# Minibinder design review: an O-methyltransferase target

The target is an O-methyltransferase from Candidatus Absconditabacteria, or possibly one domain of it.

Target sequence: MNYQKTCLNNIKHLSNKLNIPIISNNTEKFIVNLLNTYKPKNCLEIGTSIGYSIILQASIIQNRNGNIYGFEISKNTYKQTLDNINKSKLKNIVLYNFDFLKFPFKKVIREIDFVFIDAKKADYYKYLKLVLKIVNKNSIILLDDVIKFNDKMTTLYEFIKKNQLNYKIFQIDKNDGVMIIYI

Starting minibinder: DFNDMVSPFLKALEKMGKLTPNEKKLVRLGRKYQKVFASGKDKKLEDRLEAEIRKVLSEINEEDEKKD

Backbone model:
Amino acid sequence: MNYQKTCLNNIKHLSNKLNIPIISNNTEKFIVNLLNTYKPKNCLEIGTSIGYSIILQASIIQNRNGNIYGFEISKNTYKQTLDNINKSKLKNIVLYNFDFLKFPFKKVIREIDFVFIDAKKADYYKYLKLVLKIVNKNSIILLDDVIKFNDKMTTLYEFIKKNQLNYKIFQIDKNDGVMIIYI
Amino acid sequence: DFNDMVSPFLKALEKMGKLTPNEKKLVRLGRKYQKVFASGKDKKLEDRLEAEIRKVLSEINEEDEKKD
């Protein structure tokens, strides 16, 4: 029995039933392709919702002894994600019920190869600023929803220019897309 | 669970030679939390210790931010 595949299918069903946002099918395909191409070992996700994308990532990287850290600010959503993780039988996930912006993560989280940012859109520059302190050379930082929420990205683009970061934007769906920042 | 989140901090701090007062407090509270959690006998104390640990973690973060 593939516990991860069953768990992901159940989360998708619950998402549809309760109108809980998770990543689109195209975003999922894009993330899977990135993980298979760059083969990161240590991953970080900021904003886990009910756990679809973090469980997806963990299931892919576990075969290379990869680990993923997640941050979810909502206690109730965190508990749902933790329950889904337990059902998946994955052992390579560490989930924090904290605001990433207010947590002393550098003591316990280091040498990250891949970051997925999918939390409060107006705070993307703040998340980026902090994760730059713990990412490895040649790391990939993926930011979701940058086209749909372009109005909230002004400070992100200012930060990118100030720090001369290399990035590319990919249109994933008709009205939305992602940004990759190359370290 | 919260205990799984506390353990990496205690391990990291145990390897350090000198701890700030708040880092020492986190070690004391963390070890007490782990004992109470393992016993399962006092949920009210367990919840109070979690709240205290969360407050101390926030204070440590503020101190680390000032160094940056």

All structures and binding effects here are computed predictions, and none comes from an experiment.

## Trial 1

This trial combines M5→N, P8→F and F9→M in helix 1 with D68→W at the tail. M5 lies against target Y96 and F98, P8 grazes V108, F9 contacts F103, P104, K107 and V108, and D68 forms salt bridges with K106 and K133.

Predicted binding is weaker, so the starting design remains the current lead. The variant cannot be placed reliably; putting polar asparagine against aromatic rings is one possible cost.

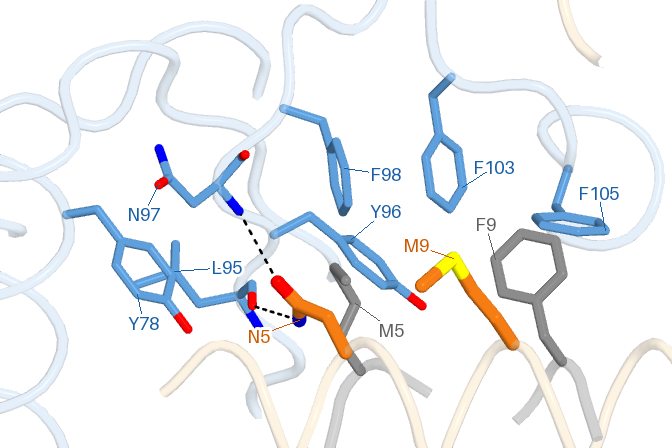
M5→N and F9→M near target Y96, F98 and F103, with old side chains gray, new ones orange and target residues blue. Here and below, any dashes link polar atoms that lie close in one sampled model; the text counts only contacts that most of the models share.

## Trial 2

The substitutions are D1→S, F9→L, K25→E and E65→L. N-terminal D1 grazes target Y78 and L82, F9 covers the F103 patch, K25 in helix 2 has no steady partner, and E65 in helix 3 brushes target L101.

The set comes out behind in the prediction and is dropped. Its placement is uncertain, so contacts cannot explain the loss.

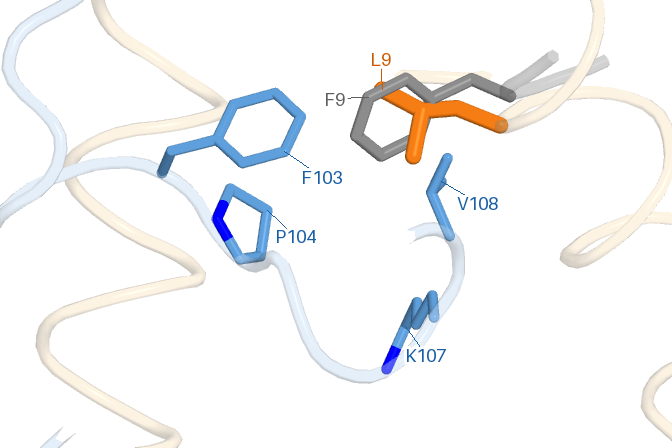
F9→L beside target F103, P104, K107 and V108.

## Trial 3

L13→V shortens a helix 1 residue that grazes target K107, while M16→Q changes a loop residue with no lasting contact.

The result is a predicted gain, and both are kept. V13 still grazes target K107, and Q16 hydrogen-bonds to it. An amide suits lysine better than methionine does, which may explain the gain, though neither substitution is tested alone.

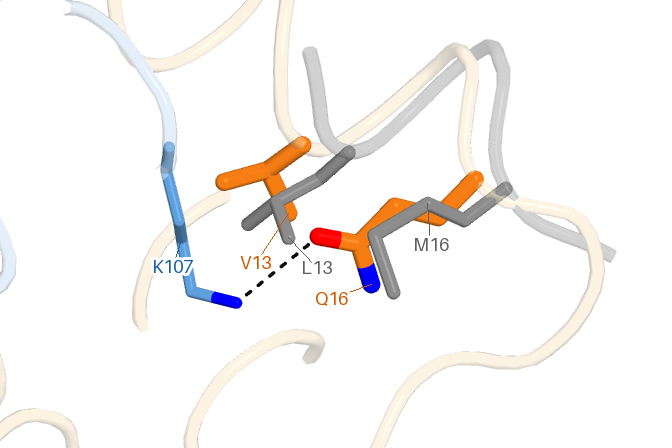
L13→V and M16→Q beside target K107.

## Trial 4

R31→K in helix 2 accompanies N61→H in helix 3. R31 has no steady partner, whereas N61 rests against target K102, F103 and P104.

Predicted binding is about level, and the current lead stays. H61 keeps those contacts and hydrogen-bonds to the backbone of target L101 and F103. Binder M5 also reaches target N97, and E65 pairs with K133, yet these additions bring no clear benefit.

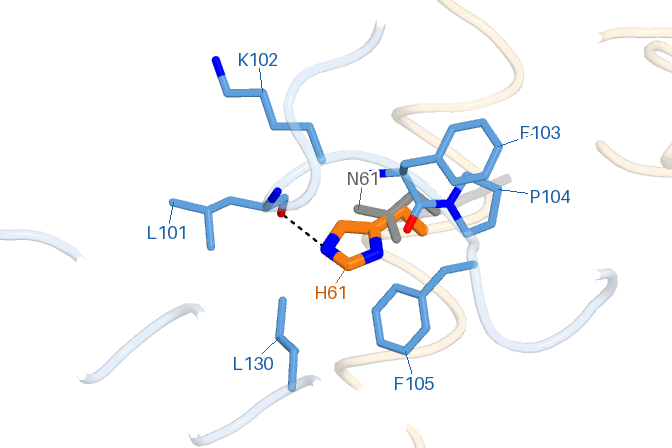
N61→H beside target L101, K102, F103 and P104.

## Trial 5

P8→Y in helix 1 and E50→L in helix 3 replace residues that only brush target V108 and K75, respectively.

A large predicted loss rules the pair out. No dependable binding arrangement emerges, and the faint original contacts do not explain the drop.

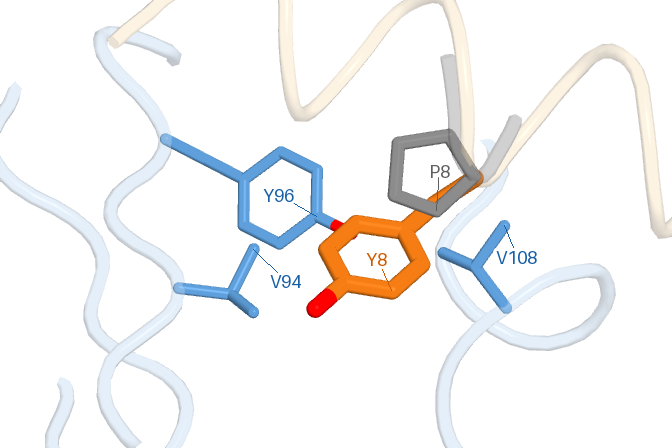
P8→Y, overlaid on the earlier design's pose, near target V94, Y96 and V108.

## Trial 6

D1→S returns, with S58→I in helix 3. D1 lightly contacts target Y78 and L82, and S58 just reaches target K102.

The variant comes out far ahead in the prediction and becomes the current lead. S1 remains peripheral, while I58 settles against target F98. Covering that ring with a nonpolar side chain is the likelier cause, although a contribution from S1 cannot be excluded.

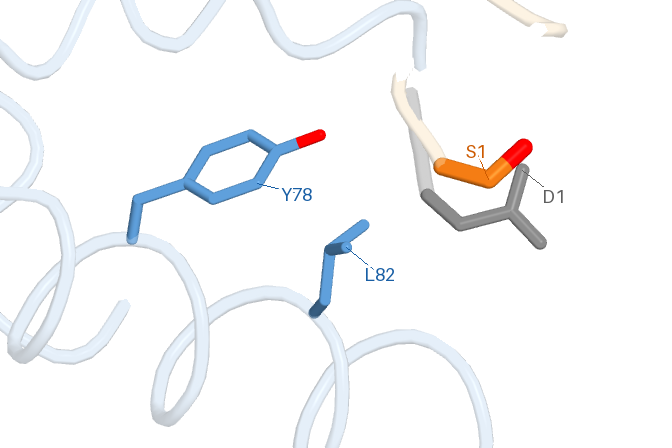
D1→S near target Y78 and L82.

## Trial 7

F9→Y is paired with N61→P. F9 contacts target F103, P104, K107 and V108; N61 lies along target K102 to P104 and hydrogen-bonds to the L101 and K102 backbone.

Predicted binding is far weaker, and neither is kept. The complex is too uncertain to read. Proline cannot donate hydrogen bonds and may distort helix 3, while tyrosine may bury an unpaired hydroxyl.

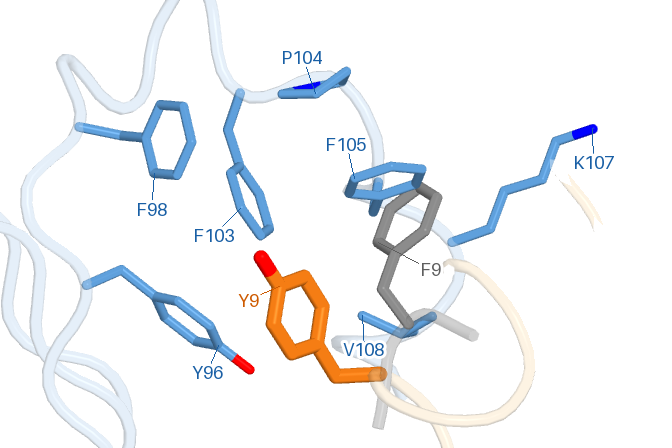
F9→Y near target F103, P104, K107 and V108.

## Trial 8

F9→L is now made alone, replacing the ring that meets target F103, P104, K107 and V108.

Predicted binding is stronger, and L9 joins the current lead. It retains only target F103 and V108, suggesting that fit matters more here than reach. The loss in trial 2 therefore probably reflects the accompanying substitutions or the earlier background.

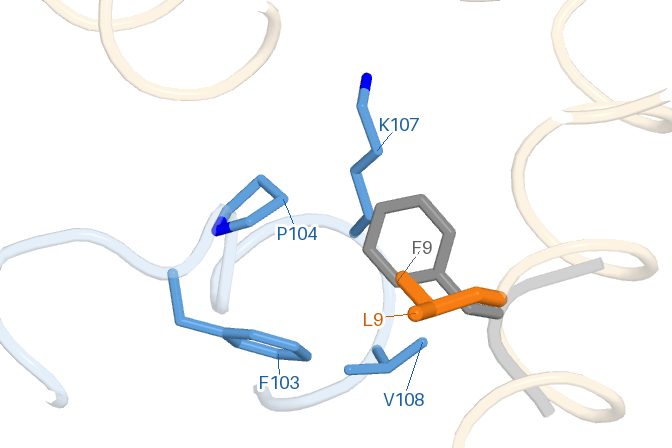
F9→L with target F103, P104, K107 and V108.

## Trial 9

This trial makes S1→L, L9→W, D64→E and E65→Q. S1 grazes target Y78 and L82, and L9 contacts F103 and V108. In helix 3, D64 forms a salt bridge with target K107, and E65 brushes L101 and L130.

The set falls far behind in the prediction and is discarded. Yet W9 spreads across the patch and hydrogen-bonds to the target P104 backbone, the L1 backbone bonds to target Y78, and E64 keeps the salt bridge. Q65 brushes only target L130. These contacts do not explain the loss; crowding by tryptophan is one possibility.

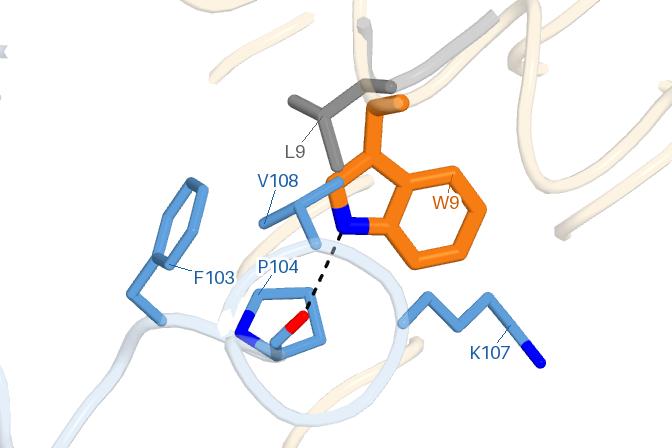
L9→W beside target F103, P104, K107 and V108.

## Trial 10

L26→F in helix 2 comes with E59→K, I60→V and E63→D in helix 3. Only I60 has a steady partner, target P104.

All four are carried forward on a predicted gain. V60 meets target P104 and K107, while binder L9 gains K107 and I58 gains K102. The smaller valine may let the helices settle closer, but its effect is not isolated.

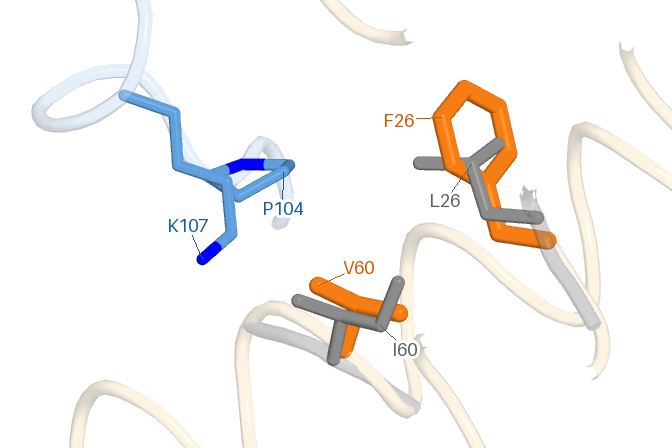
I60→V and L26→F, shown with target P104 and K107.

## Trial 11

L57→F and N61→K both alter helix 3. L57 rests on target F98 and P104; N61 lies along target K102 to P104 and bonds to the L101 backbone.

Predicted binding weakens, leaving the current lead unchanged. F57 adds target F103, and K61 adds F105 while keeping the hydrogen bond. Binder L9 trades target F103 for P104, so the new ring may be displacing it.

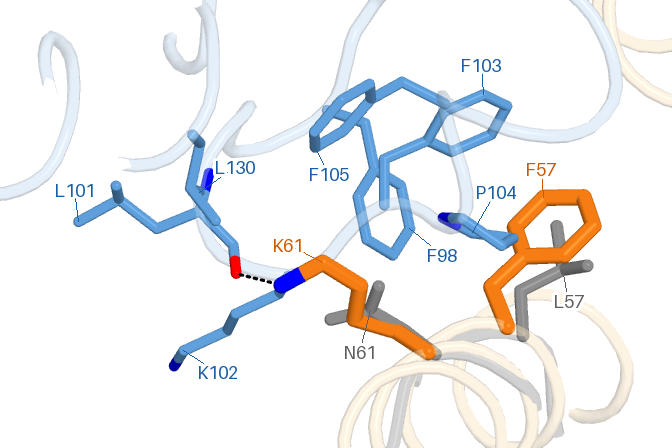
L57→F and N61→K near target F98, L101, F103, P104 and F105.

## Trial 12

The substitutions L9→I, E23→L, R54→I and L57→H span all three helices. L9 contacts target F103, K107 and V108, and E23 forms a salt bridge with K107. R54 hydrogen-bonds to target N97 and leans on F98, while L57 covers F98 and P104.

The predicted loss is large, and none is retained. The binder has no reliable placement. Removing both a salt bridge and hydrogen bonds is plausibly costly, but the effects cannot be separated.

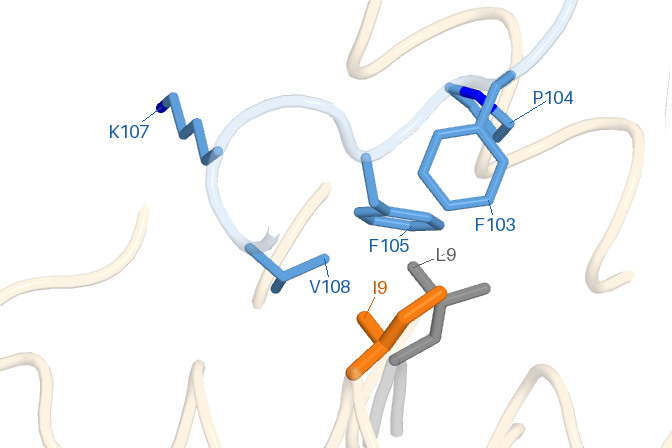
L9→I near target F103, P104, K107 and V108.

## Trial 13

M5→L and L57→W change residues that share target F98. M5 also contacts target Y96 and F103, and L57 meets P104.

The pair comes out far behind in the prediction and is dropped. Its bound geometry is unresolved. Tryptophan may be too bulky, or branched leucine may follow the aromatic surface less well than flexible methionine.

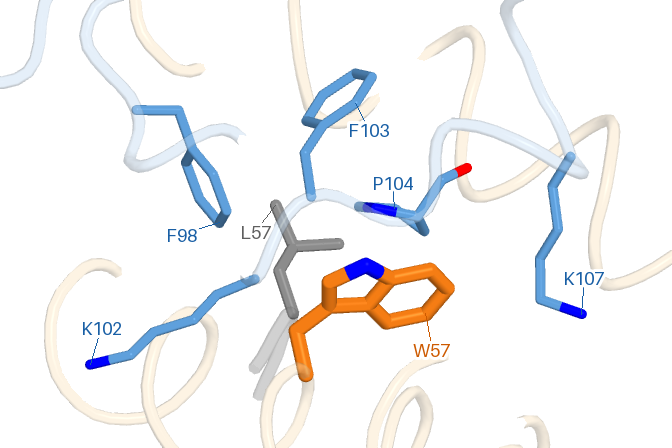
L57→W near target F98, F103 and P104.

## Trial 14

L9→P accompanies L57→M. L9 sits against target F103, K107 and V108, and L57 against F98 and P104.

Predicted binding is much weaker, so both leucines stay. M57 adds target F103, but P9 retains only V108, binder M5 loses F103, and V60 loses P104 and K107. Proline probably disturbs helix 1, though M57 may contribute.

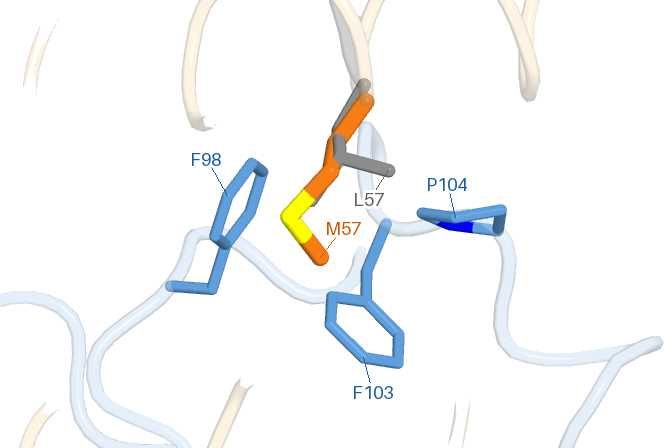
L57→M beside target F98, F103 and P104.

## Trial 15

L9→F alone restores the starting residue where leucine contacts target F103, K107 and V108.

This brings a predicted loss, and L9 stays. F9 adds target P104, but binder I58 loses F98 and K102, and N61 loses its bond to the L101 backbone. The larger ring seems to unsettle helix 3, consistent with the preference in trial 8.

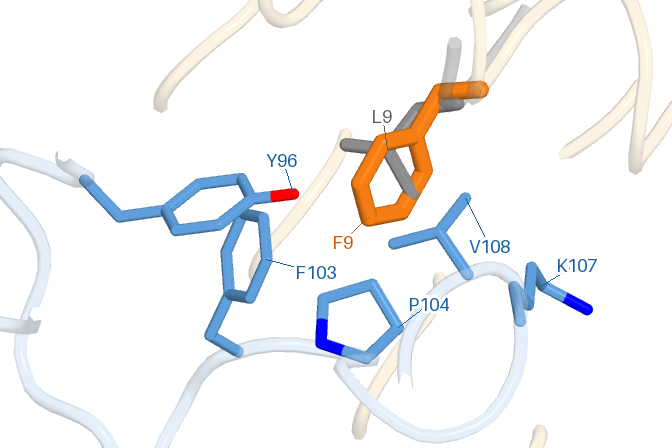
L9→F near target F103, P104, K107 and V108.

## Trial 16

R54→G removes the helix 3 side chain that lies on target F98 and hydrogen-bonds to both the side chain and backbone of N97.

The variant falls far behind in the prediction and is set aside. G54 scarcely reaches target F98, the N97 bonds disappear, and binder N61 loses its L101 bond. Arginine likely anchors this region, and glycine may also loosen the helix.

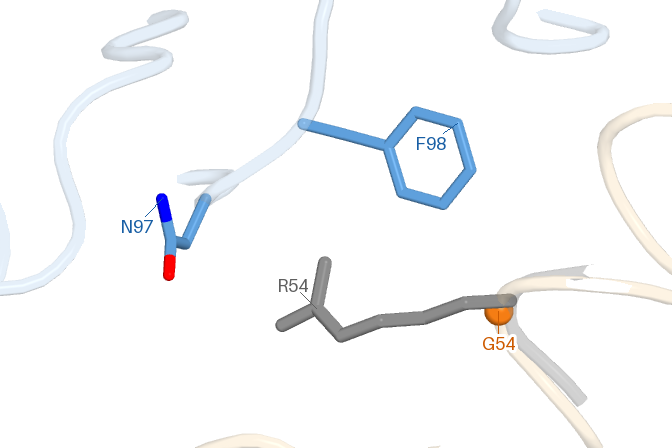
R54→G beside target N97 and F98.

## Trial 17

D64→N puts a neutral amide in place of the helix 3 carboxylate paired with target K107.

Predicted binding is far weaker, so D64 is retained. N64 only skims target P104 and K107, and binder V60 loses K107. Because the two side chains are similar in size, charge is the likely requirement.

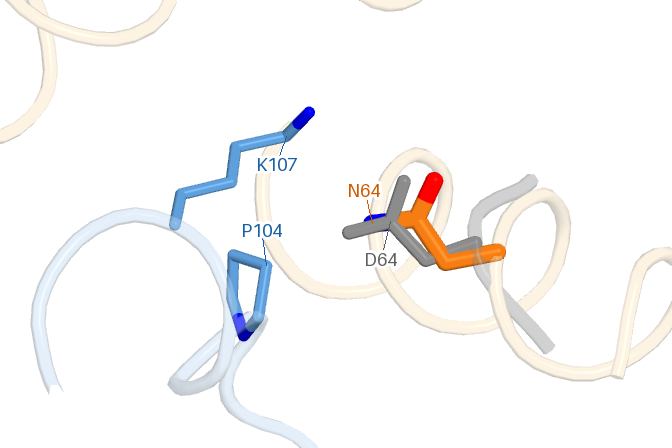
D64→N beside target P104 and K107.

## The resulting design and what the target favors

The best design overall comes from trial 10 and carries D1→S, F9→L, L13→V, M16→Q, L26→F, S58→I, E59→K, I60→V and E63→D. Its predicted binding is far stronger than the starting design's, and its interface is modelled with confidence.

Final sequence: SFNDMVSPLLKAVEKQGKLTPNEKKFVRLGRKYQKVFASGKDKKLEDRLEAEIRKVLIKVNEDDEKKD

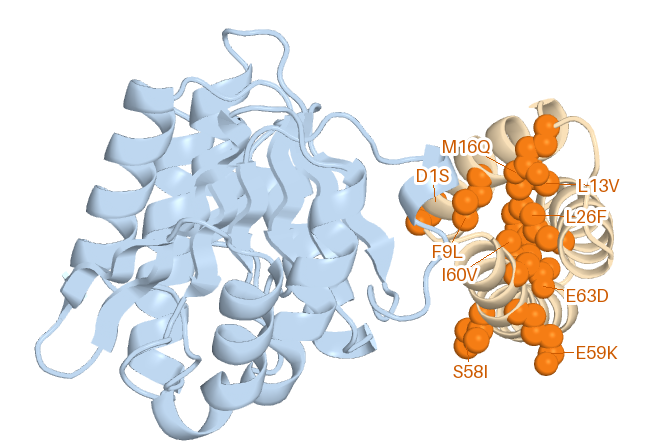
The final complex, with the target pale blue, the binder pale orange and side chains that differ from the start as orange spheres.

The predictions favor moderately sized nonpolar side chains over target Y96, F98, F103, P104 and V108, supplied by binder M5, L9, L57, I58 and V60. The clearest evidence is at position 9, where leucine beats phenylalanine in both directions of exchange.

Around that patch, they favor matched polar partners. Binder R54 bonds to target N97, and N61 to the L101 backbone. Target K107 is surrounded by acidic E23 and D64, the Q16 amide and small nonpolar A12 and V13, while binder D68 pairs with target K106 and K133. Single substitutions support keeping arginine at 54 and a negative charge at 64; the other roles rest on modelled contacts and combined substitutions.

The predictions disfavor variants with proline at 9 or 61, or aromatic residues at 8, 9 or 57, though most of these were tried alongside other changes. Extra contacts alone are a poor guide, since a larger side chain can touch more of the target while its neighbors lose their hold.